# Shaping a nanobody against a DUF4142 domain-containing protein

A loop methionine, flexible and hydrophobic, stands out at the binding site of this target, a DUF4142 domain-containing protein from Cytophagales. All structures and outcomes here are computed predictions, untested by experiment.

Target: MKTSTAGTLLLAACLLTACGNDAKDKAQEQNEARIDKQATAMSDDAKKEAKQVAGYMVDLFSMGLTEYELSKIALQKATNPEVRSYAQQAMNAHQQSEKSLRDAARQLNVTLPAGLSDDGEDRVSELQNTKAGTAFDIQYLKEMGTVNNKTIDLAKDLRDDAPTDQVRDIAKKILADDNTHKDRAKQLKNVLE

Starting nanobody: EVQLVESGGGLVQPGGSLRLSCAASGFNLFGPSSIGWVRRAPGKGEELVAYLLAVFGSTWYADSVKGRFTISADISKNTAYLQMNSLRVEDTAVYYCARGRRFFGSPGAADYWGQGTLVTVSS

Co-folded model of the target and the binder:
């Protein structure tokens, strides 16, 4: 269940979430307001479905920013050459998926997050504070696996609910890439443990 | 009974304007899906001209019509429109209104099709 509901619960959700400055939450609040304004005469189900699609895109983009920042750190601090190679591949894949998600968002008038979520900032900070060495490499791969699990689920949801073939194809591509990156991270982590 | 009915076609001179209408009955034209216009010119295949995702407030236009055509909606009348300005001879075609949940870039993906309305641009 969301932290907010209808008019009165929107006030309650605003009191609970209005104190947060999470970039992900700000973007989605703008999307939901825009959808409500644009679709005044439309059914509640149509608006709910549009808000869900916007939410999947916001969450995917947010997790992508986290993956990118974690990998940037790993390029600098990882000691294992295969882990650095994985990090470079993850950064390259993010650049492609970022471009695709921005194009889809433009098509759908969806606002994407301007920066990391609070969760993304916490993950990045924790990795930055981890001393270089095999433990760092393992922690990086573990974090990437966790984030990839979430993006796989989001990509499946976006694929299934996509309002256009373009958005569906973008979601399918991200899903395929994330599965590959998850498998590679697991393989490397198993070798290092 | 489910219908899409196009109207507004006709003969017009190059540089002229027409407005096509697509009225739906028996279903909601503007649900979570798109509404679009597809045209078939003599000797050519189908071309997706424009679509509208009303719930998102977003539109798309083929490069061949960008800046000249405008798709719009009157949700209360369950009707979509295509305003066609600065018409050219190559815009001559039968224009179909189409609706589909995943309708974009693939005219054959539409759930519902109208009967078509002929637009002839000729001097």

Numbering runs sequentially along each chain, not by an antibody scheme. Edits always change the nanobody, and each variant is built on and compared with the working design, the best so far.

## 1. p.Val55Ile/p.Arg102Val

Val55 in CDR2 rests against target Met42 and Ala50, while Arg102 in CDR3 lies near the like-charged target Arg168. Would these edits make predicted binding worse or better?

Far worse. No reliable pose emerges, and neither edit can be blamed alone.

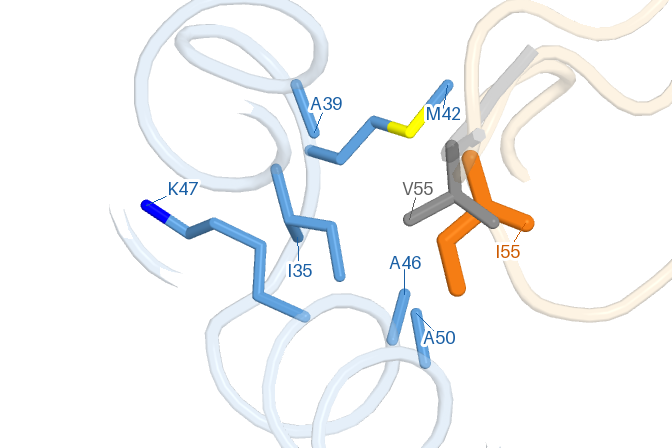
p.Val55Ile overlaid on the earlier pose, with the old side chain gray, the new one orange and target residues, including Met42 and Ala50, blue. Throughout, dashed lines are the polar contacts of just the one model drawn; the discussion ignores those that don't recur across predictions.

## 2. p.Phe30Val/p.Gly31Trp/p.Gly57Asn/p.Ser58Glu

In CDR1, Phe30 grazes target Met42 and Gly31 grazes target Ala46. In CDR2, Gly57's backbone hydrogen-bonds to target Asn109, and Ser58 to the backbone of target Gln107. What is the expected effect?

Binding is expected to fall sharply. The nanobody has no dependable placement, perhaps because larger side chains crowd close contacts.

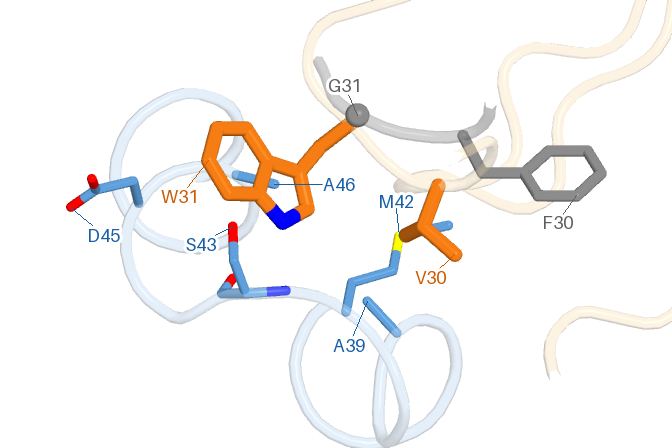
p.Phe30Val/p.Gly31Trp overlaid near target Met42, Ser43 and Ala46.

## 3. p.Ala54Lys/p.Ser58Glu

Binder Ala54 leans on target Met42, and Ser58 bonds to target Gln107. Does this variant outperform the working design?

No, it is predicted to underperform badly, with no settled pose. Charges may suit neither the methionine nor the backbone partner.

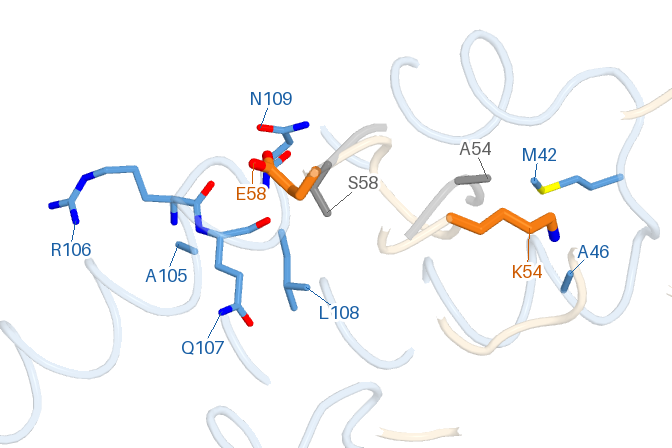
p.Ala54Lys/p.Ser58Glu overlaid near target Met42 and Gln107.

## 4. p.Pro32Ile/p.Arg101Lys

Pro32 in CDR1 sits against target Glu49, while Arg101 in CDR3 brushes target Glu49 and Pro163. Would modelled binding get worse or better?

Better, and both edits are kept. Ile32 retains target Glu49 and adds Ala50, while Lys101 only skims target Ala162 and Pro163. The extra hydrophobic packing may help, though its effect is not isolated.

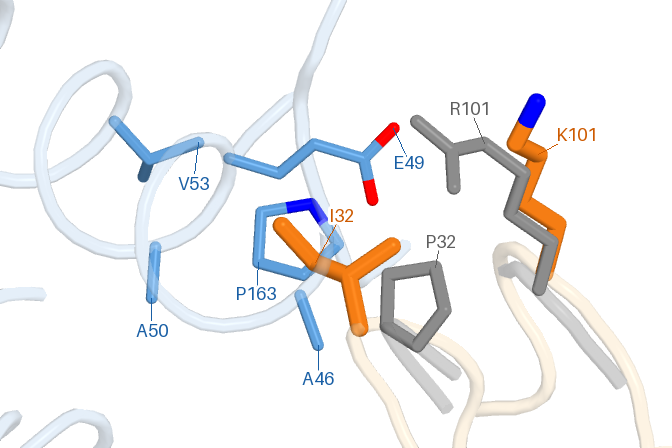
p.Pro32Ile/p.Arg101Lys beside target Glu49, Ala50 and Pro163.

## 5. p.Phe56Tyr/p.Ser106Asp

Phe56 in CDR2 nestles among target Ala50, Val53, Leu108, Val110 and Pro163, its backbone bonding to Asn109. Ser106 in CDR3 grazes target Asp165. How is binding expected to change?

It is expected to diminish. Tyr56 hydrogen-bonds to the backbone of target Ala50 but loses Val53 and Val110, and Asp106 still grazes target Asp165. Although binder Arg102 gains hydrogen bonds to the target backbone, lost packing or neighbouring negative charges may cost more.

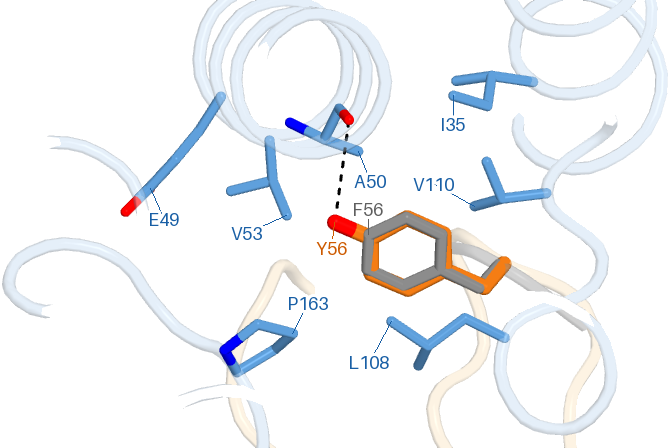
p.Phe56Tyr among target Ala50, Val53, Leu108 and Val110.

## 6. p.Gly57Gln/p.Ser58Leu

Gly57 and Ser58 hydrogen-bond to target Asn109 and Gln107, respectively. Does this variant beat the working design?

No, predicted binding is much weaker. Gln57 meets target Gln38 and Leu58 makes only glancing contacts. Both hydrogen bonds disappear, as does binder Phe56's bond to target Asn109, suggesting that CDR2 has slipped out of place.

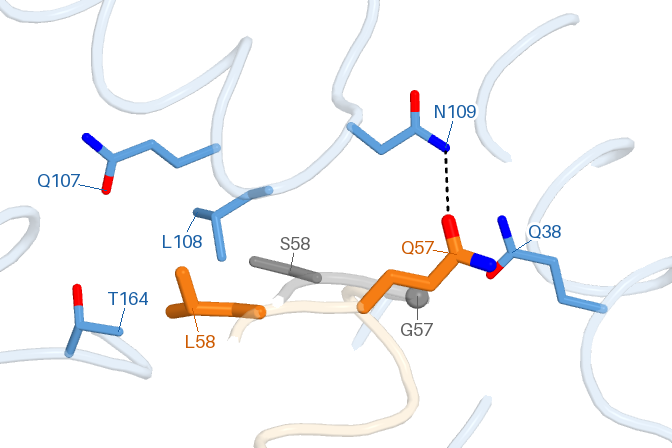
p.Gly57Gln/p.Ser58Leu near target Gln38, Gln107 and Asn109.

## 7. p.Phe56Ile/p.Arg102Gln

Phe56 fills the hydrophobic pocket around target Leu108, while Arg102 lies along target Ala162, Thr164, Asp165 and Arg168. Would these edits hurt or help predicted binding?

They hurt greatly, leaving no trustworthy pose. Isoleucine may not span the pocket as a ring does, though losing the arginine could also matter.

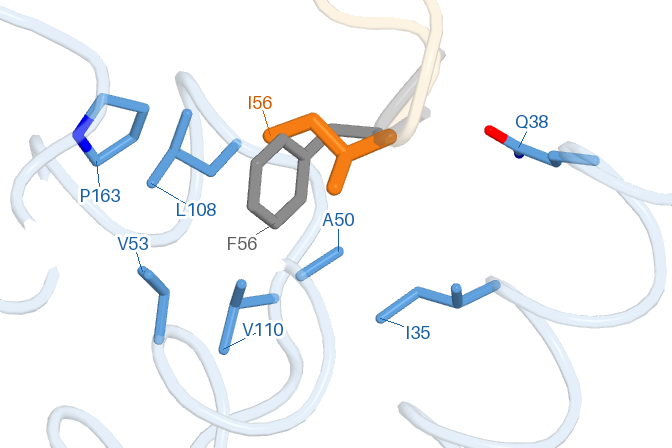
p.Phe56Ile overlaid among target Val53, Leu108 and Pro163.

## 8. p.Ala54Pro/p.Phe103Met

Binder Ala54 now only brushes target Gln38 and Met42, and Phe103 in CDR3 has no lasting contact. What should happen to binding?

It is expected to weaken. Pro54 settles against target Met42 and Met103 grazes target Asp165, contacts that do not explain the decline.

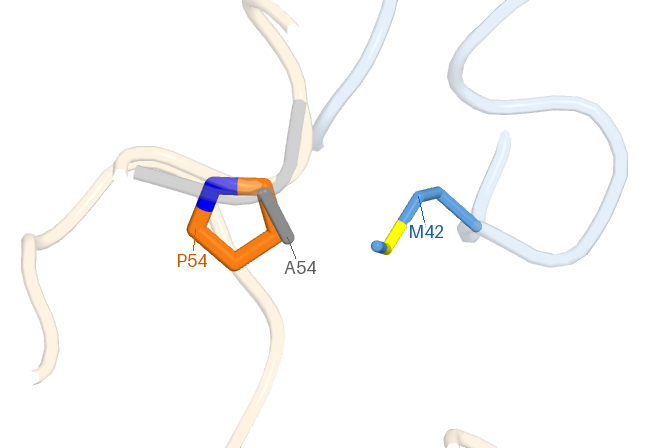
p.Ala54Pro beside target Met42.

## 9. p.Gly57Tyr/p.Ser58Asp

Gly57 and Ser58 link CDR2 to target Asn109 and Gln107. Does this variant surpass the working design?

No, it is predicted to fall far short, and its placement is uncertain. Aspartate's side chain cannot donate serine's hydrogen bond, and tyrosine may be too bulky.

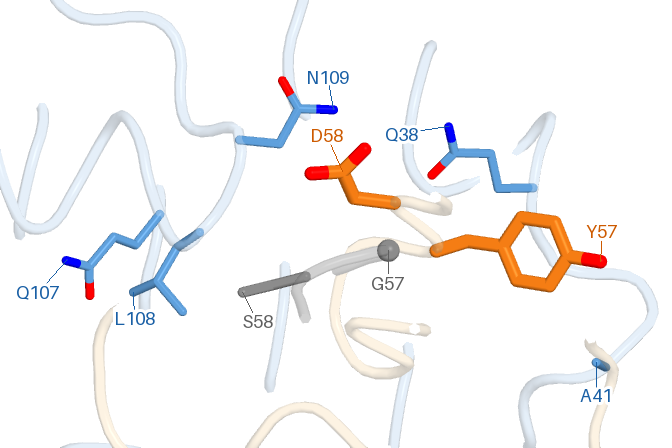
p.Gly57Tyr/p.Ser58Asp near target Gln107, Leu108 and Asn109.

## 10. p.Ala54Ile/p.Val55Pro

Binder Ala54 skims target Gln38 and Met42, while Val55 bridges target Met42 and Ala50. Would computed binding be worse or better?

Much worse. Ile54 only grazes target Gln38, Pro55 keeps target Met42 but loses Ala50, and the nanobody's framework Ile75 leaves that methionine. Thinner hydrophobic packing is a plausible cause.

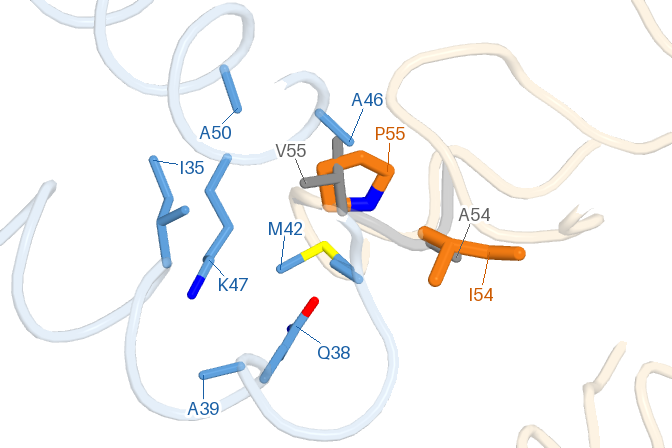
p.Ala54Ile/p.Val55Pro near target Gln38, Met42 and Ala50.

## 11. p.Phe30Ser/p.Ala54Pro

Phe30 rests on target Met42, which binder Ala54 touches lightly. What effect on binding is expected?

An improvement is expected, and both edits carry forward. Ser30 and Pro54 both press against target Met42, and Ser30's backbone hydrogen-bonds to target Ser43. Binder Val55 also gains target Lys47. A smaller residue at position 30 may let the backbones approach. Pro54 also appeared in the weaker variant 8, so it alone does not guarantee a gain.

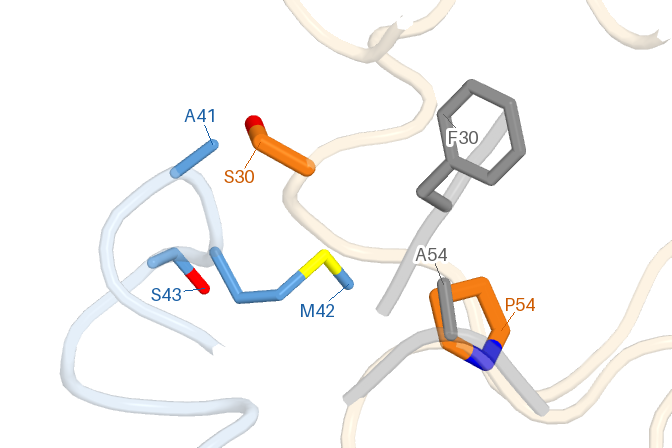
p.Phe30Ser/p.Ala54Pro, with the binders superimposed, near target Ala41, Met42 and Ser43.

## 12. p.Phe56Trp/p.Phe104Gln

Phe56 occupies the hydrophobic pocket, and Phe104 in CDR3 brushes target Thr164 and Asp165. Does this variant outperform the working design?

No, they are predicted to perform about alike, so the working design stays. Trp56 keeps the pocket contacts and adds target Ala54, while Gln104 touches only lightly. Losses elsewhere in CDR2, at target Gln107 and Leu108, may offset the extra packing.

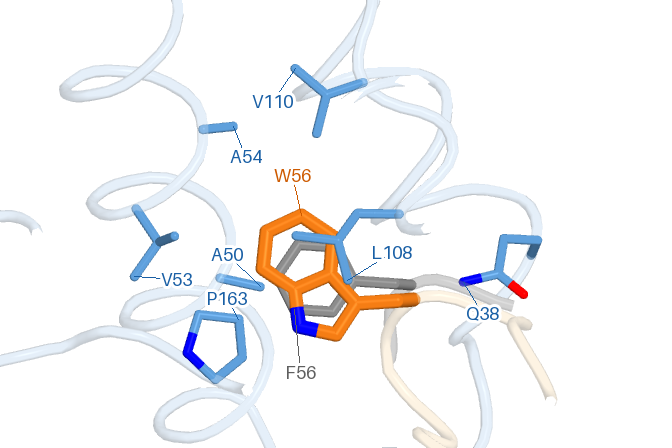
p.Phe56Trp among target Val53, Ala54, Leu108 and Val110.

## 13. p.Arg102Lys/p.Phe104Asn

Arg102 forms a salt bridge with target Asp165 and lies against Arg168, while Phe104 skims target Thr164 and Asp165. Would predicted binding be worse or better?

Neither, and the edits are not kept. Lys102 loses the salt bridge, while Asn104 sits closer against target Thr164 and Asp165. These changes may roughly cancel.

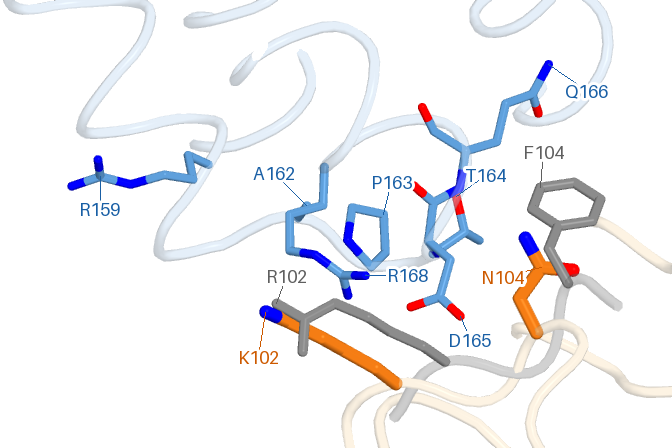
p.Arg102Lys/p.Phe104Asn near target Thr164, Asp165 and Arg168.

## 14. p.Phe56Ser/p.Ser58Phe

Phe56 fills the pocket, and Ser58 bonds to target Gln107 while touching Leu108. What is the expected effect?

A large loss of binding is expected, with no credible pose. The swap probably empties the pocket and puts a ring where a small hydrogen-bond donor fitted.

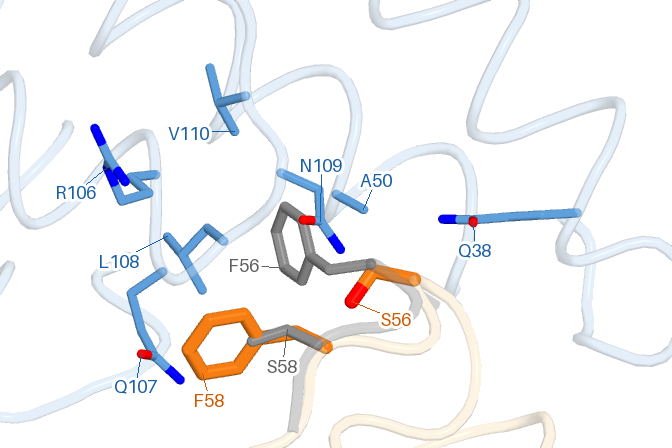
p.Phe56Ser/p.Ser58Phe overlaid near target Gln107, Leu108 and Val110.

## 15. p.Ser30Phe/p.Thr59Gln

Ser30 contacts target Met42 and Ser43, and the backbone of Thr59 in CDR2 bonds to target Gln107. Does this variant beat the working design?

No, predicted binding is far poorer. Phe30 keeps target Met42 but loses the Ser43 bonds, and Gln59 has no stable contact. This fits a preference for serine at position 30, though either edit could be responsible.

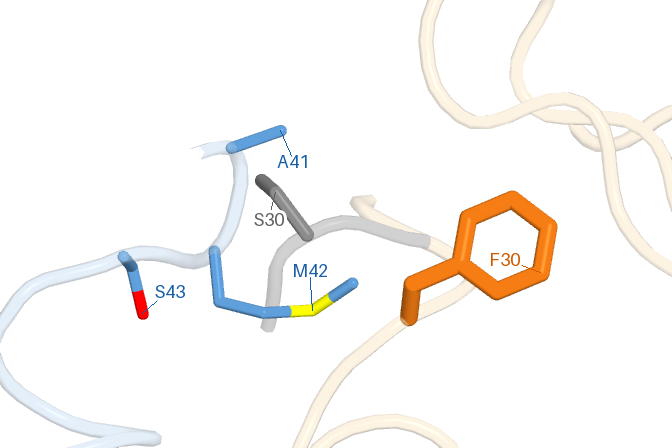
p.Ser30Phe beside target Ala41, Met42 and Ser43.

## 16. p.Gly31Ser/p.Gly57Asn/p.Phe103Met/p.Phe104Gly

Gly31 grazes target Met42, Ser43 and Ala46, and Gly57 bonds to target Asn109. Phe103 has no steady partner, while Phe104 brushes target Thr164 and Asp165. Would modelled binding worsen or improve?

It improves, and all four edits are kept. Met103 makes backbone-to-backbone hydrogen bonds with target Pro163 and Asp165, Asn57 preserves the bond to target Asn109, and Ser31 and Gly104 touch only lightly. Glycine's flexibility may let CDR3 align, since Met103 lacked these bonds in variant 8, but no single edit can be credited.

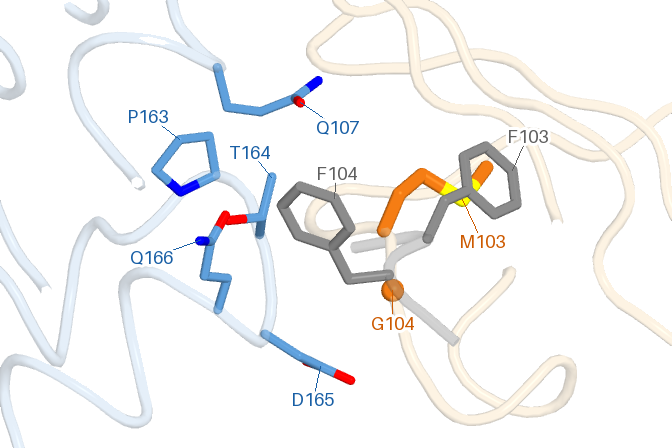
p.Phe103Met/p.Phe104Gly near target Pro163, Thr164 and Asp165.

## 17. p.Ser34Pro/p.Ser58Ala/p.Gly100Ala/p.Gly104Asp

Ser34 in CDR1 and Gly100 in CDR3 lack lasting contacts. Ser58 bonds to target Gln107, and Gly104 grazes target Asp165. How should binding respond?

It is expected to diminish. Ala58 keeps target Leu108 but loses the Gln107 bonds, while Asp104 presses against target Asp165. Pro34 skims target Pro163, and Ala100 stays out of contact. The missing hydroxyl and adjacent negative charges are both plausible costs.

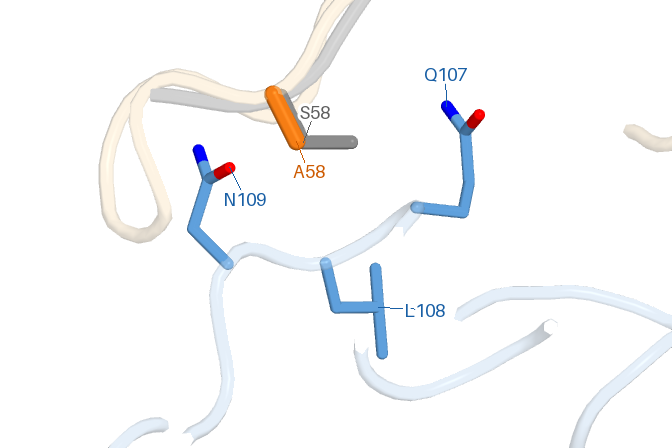
p.Ser58Ala beside target Gln107, Leu108 and Asn109.

## 18. p.Ser30Asp/p.Val55Asp/p.Arg102Gly/p.Ser106Gln

Ser30 engages target Met42 and Ser43, and Val55 meets target Met42, Lys47 and Ala50. Arg102 salt-bridges target Asp165, which Ser106 brushes. Does this variant outperform the working design?

No, it is predicted to underperform severely, with no reliable placement. Putting charge against the methionine and removing the arginine's contacts may both contribute.

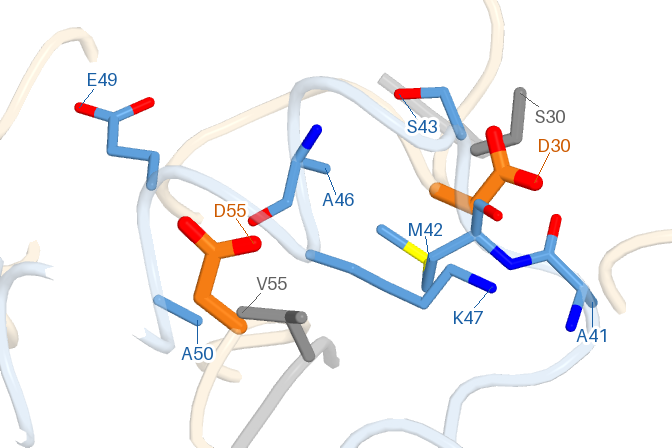
p.Ser30Asp/p.Val55Asp overlaid near target Met42, Ser43 and Ala50.

## What this target wants

The best design is variant 16, which includes the edits of variants 4 and 11 and is predicted to bind far better than the start.

Final nanobody: EVQLVESGGGLVQPGGSLRLSCAASGFNLSSISSIGWVRRAPGKGEELVAYLLPVFNSTWYADSVKGRFTISADISKNTAYLQMNSLRVEDTAVYYCARGKRMGGSPGAADYWGQGTLVTVSS

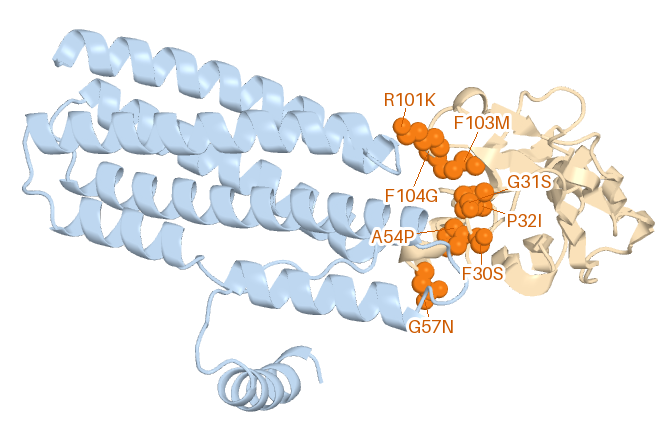
The final complex, with the target pale blue, the binder pale orange and side chains that differ from the start as orange spheres.

The predictions favor an interface centred on CDR2, although edits always came in groups, so preferences at single positions are inferences. Binder position 56 suits a hydrophobic aromatic ring, phenylalanine or tryptophan, among target Ala50, Val53, Leu108, Val110 and Pro163. Position 58 suits serine, small and able to hydrogen-bond to target Gln107, and position 55 suits valine against target Met42 and Ala50. Every variant replacing either fares worse. Position 57 accepts glycine or asparagine, both preserving the backbone bond to target Asn109.

On either side, the predictions favor close backbone pairing: binder Ser30 with target Ser43, and binder Met103, next to a flexible Gly104, with target Pro163 and Asp165. Binder Pro54 and Ile75 help enclose target Met42. Position 102 appears to prefer a long, positive side chain near target Asp165.

The predictions argue against small or non-aromatic residues at binder position 56, bulky replacements at 57 and 58, charges against target Met42, and acidic side chains beside target Asp165.